# Antibody Fv designs against the thiamine biosynthesis protein ThiS

The binder covers the N-terminal strands of ThiS, a small sulfur carrier protein, and extends to the end of a helix and a strand near the C-terminus. This surface mixes exposed hydrophobic side chains with acidic and basic ones. All structures and binding outcomes here come from computation, and none is an experimental measurement.

Target sequence: MEILLNGEIYKIPENYALSDLIMRLNLQEKRIAVEINEDIIPRSQYIHRCLQSGDKVEIVHAIGGGSN

Starting Fv: VH: QVQLVQSGAEVKKPGASVKVSCKASGYTLPNDEISWVRQAPGQGIEWMGWIITYDGATNYAQKVQGRVTMTTDRSTSTAYMDLRSLRSDDTAVYYCARDQIVISLGGGTSISTYVWGQGTTVTVSS VL: DVVMTQSPLSLPVTLGQPASISCRSSQSSLLFDVNTYLNWFQQRPGQSPRRLIYKASNRDSGVPDRFSGSGSGTDFTLKISRVEAEDVGFYYCMQLLQSTYTFGGGTKVEIK

Predicted complex (target, then binder):
């Protein structure tokens, strides 16, 4: 199935959680912010959020005051 | 620079199976998509299916559904297409193609590359 | 079923002159209302295809700027501003829709 990931068409399996996507992208240890369909998803919910076809997913660096 | 190198030509009889390999060299990403297509003599290009290398997710064209299996071996960076119950109209050049997308998180442009294998001729004749 | 119709099927051109190839889809190529997943490929005689254009209008790396793509929805165009001898071959559009790829029937470009 397809999602829109940061503006790009991206193919994923059925029954894929957001945590699975984060792992595929090798982002599990990165400071990131995630939105799905304009809703912010907290990191504690990544394993519970099942992705669906047509989801618009935005992943960005989490900007802290200490970033260069 | 990515290259896709396919296995050699095959001659098969109707009812047999063929397994074509597609080995990638260079940098690979877990989210690489491998498509398989074929081109019969003097004809256009027909899509057969795609596979995602990270988790083996597939989607097959309806015309070959039930006769095709696509797999990957990430340890060797090799994709496989197994076509069973061959018929004479399966005679074609079979290509693999890889779509790589590096997603930008910092406002930059995502990078896309698309590379084809050299093709594998499969001839099915009695 | 999605059908991609290319025209013309054969396109004889004079060196240095422009060429234009049309691709029409039976269904819109827009995915998520914000993307067009439409590629153009070139297949020179005896060679594997190569991508020229992705997302309808983006030139792939290393593709000469005489190639340009345009269109959205159901109607797409590949243009070659000045045809060169190495441009001979077949050109194919390809659309992603409903998790499947569909190729156009191809256009043969040849020097007359």
């Amino acid at each position: 199935m397809e999602i829109l990931l940061n503006g790009e068409i991206y193919k994923i399996p059925e029954n894929y959680a957001l945590s699975d996507l984060i792992m595929r992208l090798n982002l599990q240890e990165k400071r990131i912010a995630v939105e799905i369909n304009e809703d912010i998803i907290p990191r504690s919910q990544y394993i519970h959020r099942c992705l669906q076809s047509g989801d618009k997913v935005e992943i960005v660096h989490a900007i802290g005051g200490g970033s260069n | 620079q990515v290259q896709l190198v396919q296995s050699g030509a095959e001659v098969k009889k109707p009812g047999a199976s063929v397994k074509v390999s597609c080995k990638a060299s260079g940098y690979t990403l877990p989210n690489d998509e491998i498509s398989w297509v074929r081109q019969a003599p003097g004809q256009g290009i027909e899509w057969m299916g795609w596979i995602i290398t990270y988790d083996g997710a597939t989607n097959y064209a309806q015309k070959v559904q039930g006769r095709v299996t696509m797999t990957t071996d990430r340890s060797t960076s090799t994709a496989y297409m197994d076509l069973r119950s061959l018929r004479s109209d399966d005679t074609a050049v079979y290509y693999c193609a890889r779509d790589q997308i590096v997603i930008s998180l910092g406002g930059g442009t995502s990078i896309s590359t698309y590379v084809w294998g050299q093709g594998t001729t499969v001839t099915v004749s009695s | 079923d999605v059908v991609m119709t290319q025209s013309p099927l054969s396109l004889p051109v004079t060196l240095g002159q422009p060429a234009s190839i049309s691709c029409r889809s039976s269904q819109s190529s827009l995915l998520f209302d914000v993307n067009t997943y439409l590629n153009w490929f070139q297949q020179r005689p005896g060679q594997s295809p190569r991508r020229l254009i992705y997302k309808a209008s983006n030139r792939d790396s290393g593709v000469p700027d005489r190639f340009s793509g345009s269109g959205s929805g159901t109607d797409f165009t590949l243009k070659i501003s000045r045809v060169e001898a190495e441009d001979v071959g077949f050109y194919y559009c390809m659309q992603l829709l409903q998790s499947t790829y569909t190729f156009g029937g191809g256009t043969k470009v040849e020097i007359k």

Numbering runs sequentially along each chain and follows no antibody scheme. Binder residues are marked heavy or light, and unmarked residues belong to the target. Each design is made from the running best, initially the starting Fv, and compared with it.

Design 1. Heavy Leu105→Tyr, light Asn35→Lys and light Leu96→Val: predicted to be a much worse binder. In the starting Fv, heavy Leu105 in CDR-H3 rests against Leu27, Ile59 and His61. Light Asn35 hydrogen-bonds to the Gly7 backbone and touches Ile9, while light Leu96 lies against Lys11. The variant has no reliable pose, so its contacts are unknown and no single change can be blamed.

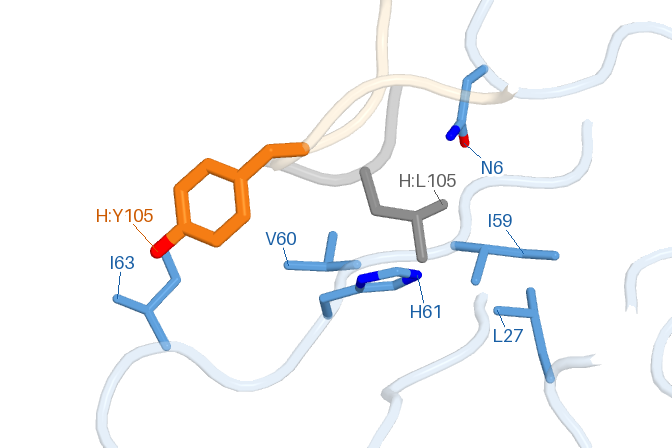
Heavy Leu105→Tyr near Leu27, Ile59 and His61, with the old side chain in gray, the new one in orange and target residues in blue. Dashes in these pictures mark polar contacts in a single prediction; a bond that most other predictions lack is treated as absent in the text.

Design 2. With heavy Pro30→Asp, heavy Ile52→Pro and heavy Gly106→Arg, predicted affinity is far lower than that of the running best. Heavy Pro30 only grazes Arg24, as heavy Gly106 does His61, but heavy Ile52 sits against Lys11. The variant cannot be placed with confidence. Swapping prolines and glycines alters backbone freedom, so distorted loops are one possible cause.

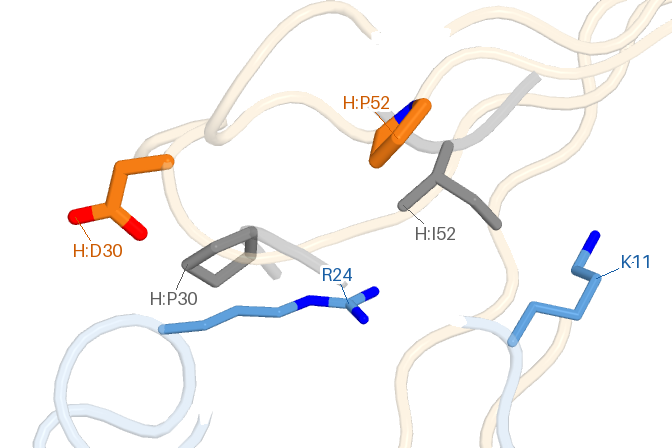
Heavy Ile52→Pro and heavy Pro30→Asp, with Lys11 and Arg24.

Design 3. With heavy Tyr54→Thr, heavy Ile103→Asn and light Leu31→Ser, affinity is expected to fall sharply. The original side chains contact Arg24 (heavy Tyr54), Leu5, Asn6, Glu8 and Tyr10 (heavy Ile103), and Ile9 (light Leu31). No dependable pose emerges. All three replacements are small and polar, which suggests that too much nonpolar contact is lost at once.

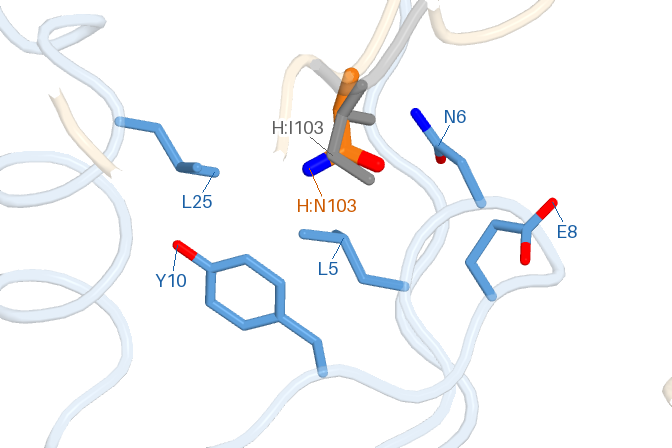
Heavy Ile103→Asn among Leu5, Asn6, Glu8, Tyr10 and Leu25.

Design 4. The computed verdict on heavy Leu105→Arg is reduced binding. This change alone is enough to leave the pose uncertain. The leucine lies on a largely hydrophobic patch formed by Leu27, Ile59 and His61, where a charged guanidinium group would probably shed water without finding a partner.

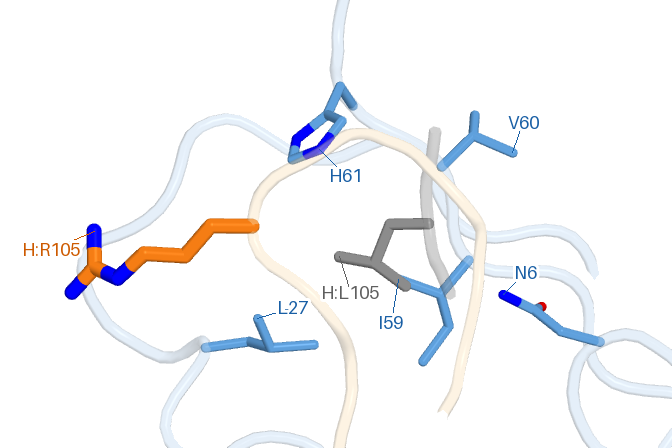
Heavy Leu105→Arg laid onto the earlier design's pose, near Leu27, Ile59 and His61.

Design 5. Heavy Tyr54→Glu, heavy Gly106→Thr and light Phe32→Glu: probably a worse binder, by the prediction. Heavy Tyr54 leans on Arg24, heavy Gly106 skims His61, and light Phe32 in CDR-L1 spreads over Glu2, Ile3, Leu4, Ile9 and Gly54. The variant's placement is unresolved. Losing two aromatic rings may be the cost, as may putting a carboxylate near Glu2.

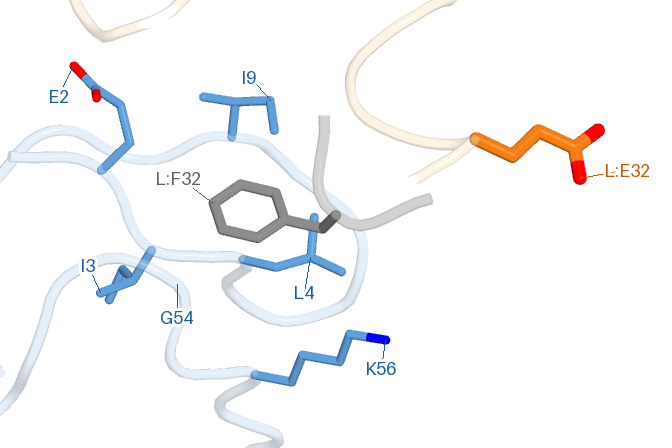
Light Phe32→Glu laid onto the earlier design's pose, near Glu2, Ile3, Leu4, Ile9 and Gly54.

Design 6. The variant with heavy Ile101→Leu, heavy Leu105→Phe and light Tyr37→Trp has higher predicted affinity than the running best. Heavy Leu101 touches Glu8 as the isoleucine did. Heavy Phe105 keeps Leu27 and Ile59, adds Asn6 and Leu25, and forms a main-chain hydrogen bond with the His61 backbone. Light Trp37 covers Leu4 and Glu8 as well as Ile9, though light Leu31 loses contact with Ile9. The larger rings plausibly bury more surface, but their separate contributions are unknown. All three changes carry forward.

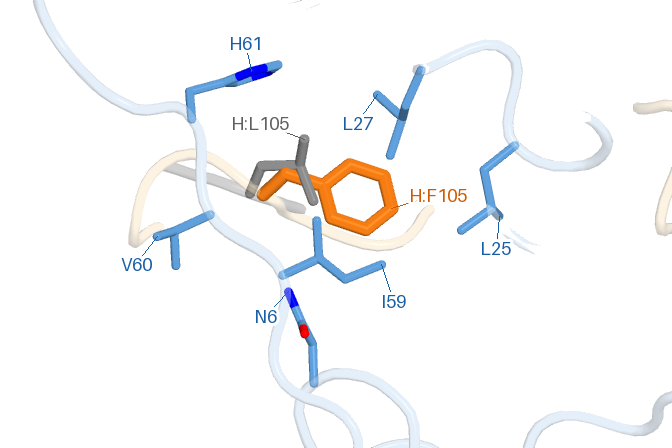
Heavy Leu105→Phe with Asn6, Leu25, Leu27, Ile59 and His61.

Design 7. With light Phe32→Tyr, affinity is predicted to stay about where it is. The ring keeps Leu4 and Gly54 but trades Glu2, Ile3 and Ile9 for Asp55 and Lys56. The exchange appears roughly even, suggesting that this site tolerates a hydroxyl without rewarding it. The phenylalanine stays.

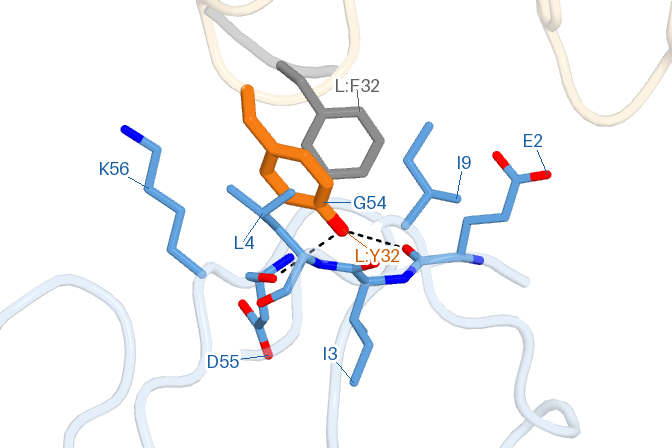
Light Phe32→Tyr with Glu2, Leu4, Ile9, Gly54, Asp55 and Lys56.

Design 8. The modelled verdict on heavy Trp50→Tyr is essentially unchanged binding. Both rings lie against Lys11, so the smaller one seems sufficient there. A hydrogen bond from heavy Asn31 to Arg24 disappears at little apparent cost. The running best keeps its tryptophan.

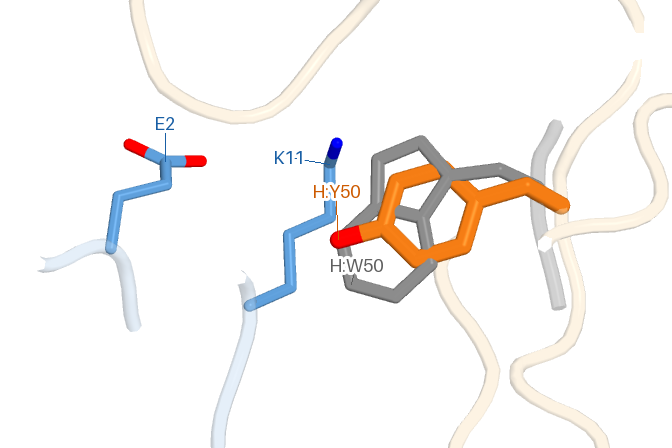
Heavy Trp50→Tyr with Lys11 and Glu2.

Design 9. Heavy Ser104→Asn, heavy Phe105→Leu and light Trp37→Tyr: predicted to be a worse binder. Heavy Asn104 preserves the serine's backbone hydrogen bond to Asn6. Heavy Leu105 gives up Asn6, Leu25 and the backbone bond to His61. Light Tyr37 gains a hydrogen bond to the Ile9 backbone but leaves Leu4 and Glu8, and heavy Ile52 slips off Lys11. Since two of these changes undo part of design 6, the result supports the larger rings as a pair without separating them.

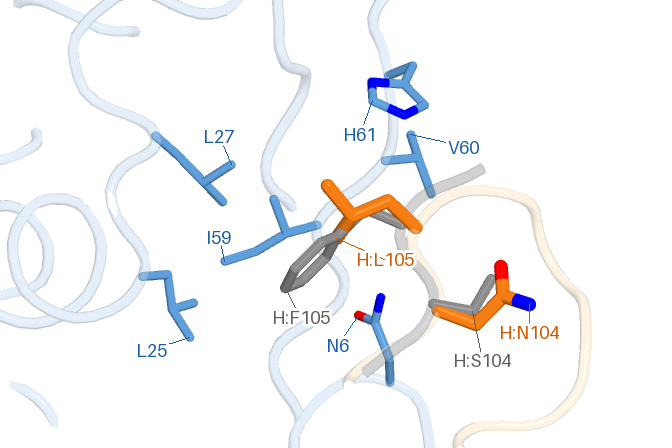
Heavy Phe105→Leu and heavy Ser104→Asn, with Asn6, Leu25, Leu27, Ile59 and His61.

Design 10. The heavy Ala57→Leu variant's computed affinity is higher than that of the running best. The alanine in CDR-H2 has no consistent contact at this stage, whereas leucine reaches Ile12 and Pro13. Light Leu31 also returns to Ile9, while heavy Asn31 loses hydrogen bonds to Tyr10 and Arg24. The added hydrophobic packing seems to outweigh those bonds, and this design becomes the running best.

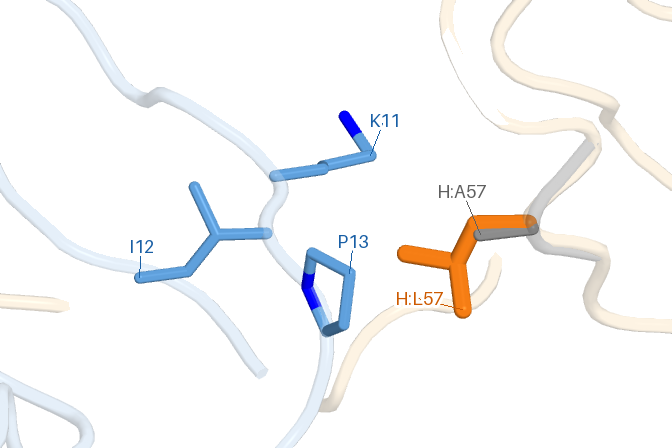
Heavy Ala57→Leu beside Lys11, Ile12 and Pro13.

Design 11. With heavy Leu57→Ala, heavy Phe105→Leu and light Asp33→Gly, affinity is expected to drop steeply. Heavy Ala57 lets go of Ile12 and Pro13, heavy Leu105 falls back to the smaller footprint, and light Gly33 cannot make the aspartate's salt bridge to Lys56. Heavy Asn31 picks up Tyr10 and Arg24, which apparently does not offset losses at three separate sites.

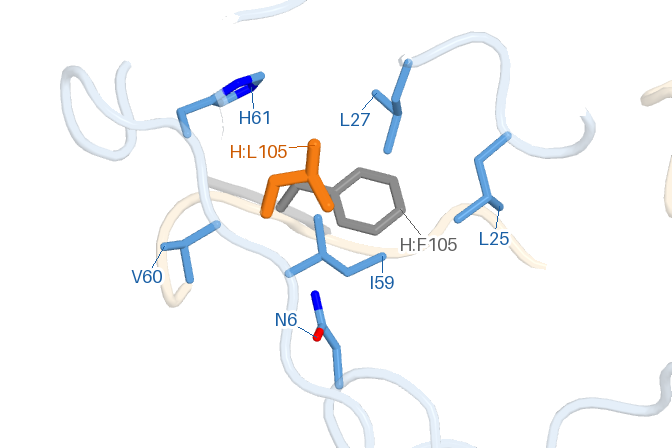
Heavy Phe105→Leu with Asn6, Leu25, Leu27, Ile59 and His61.

Design 12. The predicted verdict on heavy Thr53→Pro, heavy Leu57→Ile and light Leu96→Tyr is improved binding. Heavy position 53 makes no lasting contact with either residue, so any effect there is likely indirect. Heavy Ile57 adds Lys11 to Ile12 and Pro13, and nearby heavy Asp55 gains a hydrogen bond to Tyr16. In CDR-L3, light Tyr96 keeps the leucine's contacts with Ile9 and Lys11 and extends to Glu2, with which it forms a hydrogen bond. The gain belongs to the set, and all three changes are kept.

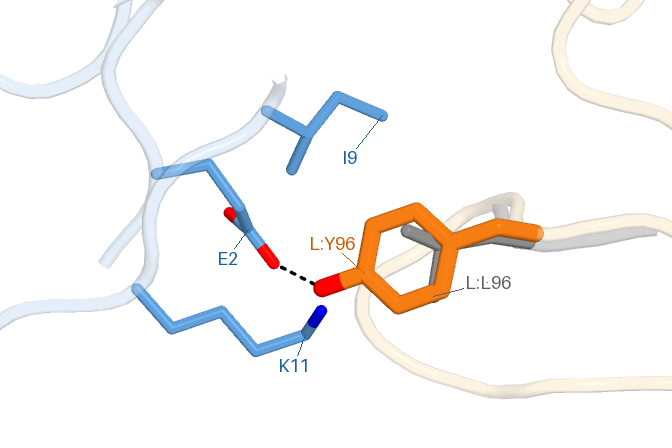
Light Leu96→Tyr with Glu2, Ile9 and Lys11.

Design 13. Light Tyr96→Ile: a worse binder in the prediction. Isoleucine only brushes Ile9 and loses both Glu2 and Lys11. The heavy Asp55 bond to Tyr16 and the light Asp33 salt bridge to Lys56 also go, although the heavy Pro30 backbone bonds to Arg24 and light Trp37 touches Glu8. This single change suggests that tyrosine's reach and hydroxyl matter here, beyond simple hydrophobicity.

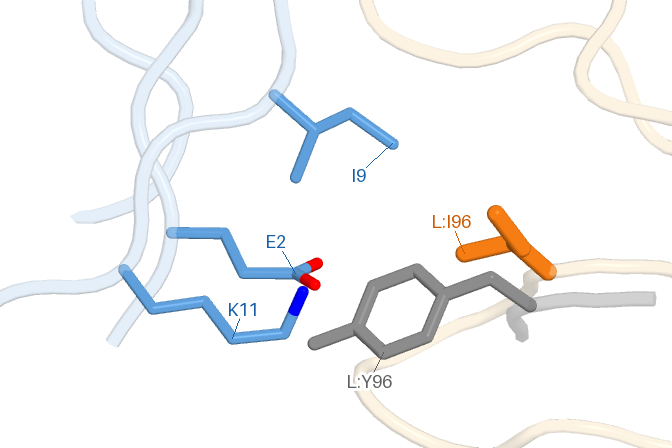
Light Tyr96→Ile with Glu2, Ile9 and Lys11.

Design 14. The variant with heavy Leu101→Asn, light Asp33→Ser and light Ser99→Phe has far lower modelled affinity than the running best. Heavy Asn101 stays against Glu8 and adds a hydrogen bond to it. However, light Ser33 replaces the Lys56 salt bridge with a glancing contact, and light Phe99 exchanges a hydrogen bond to Glu2 for packing on Met1 and Glu2. Heavy Phe105 also loses side-chain contact with His61, and light Phe32 leaves Lys56. The lost polar pairings may explain the decline, but no change is isolated.

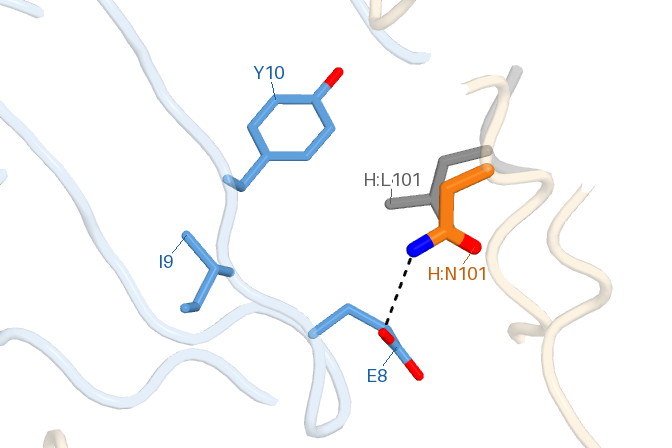
Heavy Leu101→Asn with Glu8, Ile9 and Tyr10.

Design 15. With heavy Glu33→Gln, affinity is predicted to decrease greatly. The glutamate in CDR-H1 rests against Lys11 and forms a salt bridge with it. Glutamine is nearly the same size but neutral, and the variant no longer settles into a trustworthy pose. The likely reason is that Lys11, surrounded by binder side chains, needs a counter-charge.

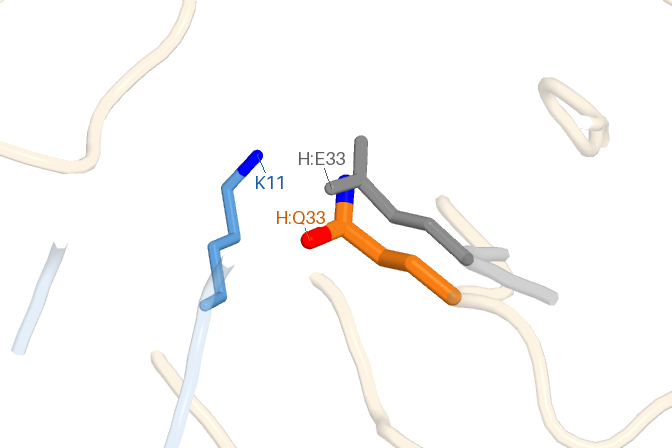
Heavy Glu33→Gln laid onto the earlier design's pose, beside Lys11.

The best overall is design 12, which has a confidently modelled interface and is predicted to bind far better than the starting Fv. It carries heavy Thr53→Pro, Ala57→Ile, Ile101→Leu and Leu105→Phe, together with light Tyr37→Trp and Leu96→Tyr.

Final Fv: VH: QVQLVQSGAEVKKPGASVKVSCKASGYTLPNDEISWVRQAPGQGIEWMGWIIPYDGITNYAQKVQGRVTMTTDRSTSTAYMDLRSLRSDDTAVYYCARDQLVISFGGGTSISTYVWGQGTTVTVSS VL: DVVMTQSPLSLPVTLGQPASISCRSSQSSLLFDVNTWLNWFQQRPGQSPRRLIYKASNRDSGVPDRFSGSGSGTDFTLKISRVEAEDVGFYYCMQYLQSTYTFGGGTKVEIK

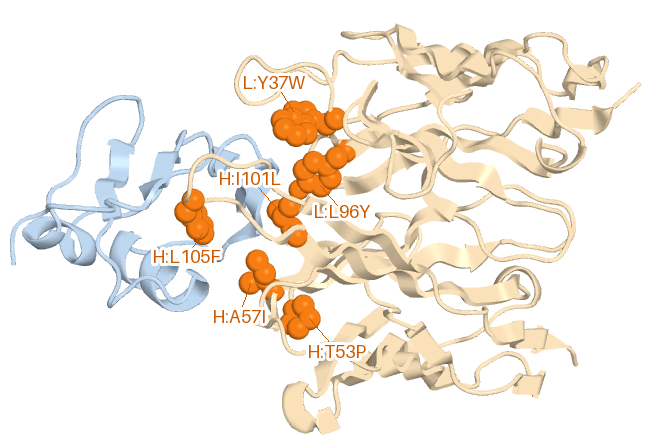
The final complex, with the target in pale blue, the binder in pale orange and side chains that differ from the start as orange spheres.

On this target, the predictions favor a negative charge at heavy 33 to pair with Lys11, flanked by tryptophan or tyrosine at heavy 50. They favor leucine or isoleucine at heavy 57 over Ile12 and Pro13, and tyrosine at light 96 spanning Glu2, Ile9 and Lys11. Phenylalanine or tyrosine suits light 32.

With support only from combined changes, they also favor phenylalanine at heavy 105 on the Leu25, Leu27 and Ile59 patch, tryptophan at light 37 over Leu4 and Ile9, and keeping heavy Ile103, light Asp33 and light Ser99. The clearest things to avoid are neutralizing heavy 33, placing arginine at heavy 105, and shortening heavy 57 to alanine or light 96 to isoleucine.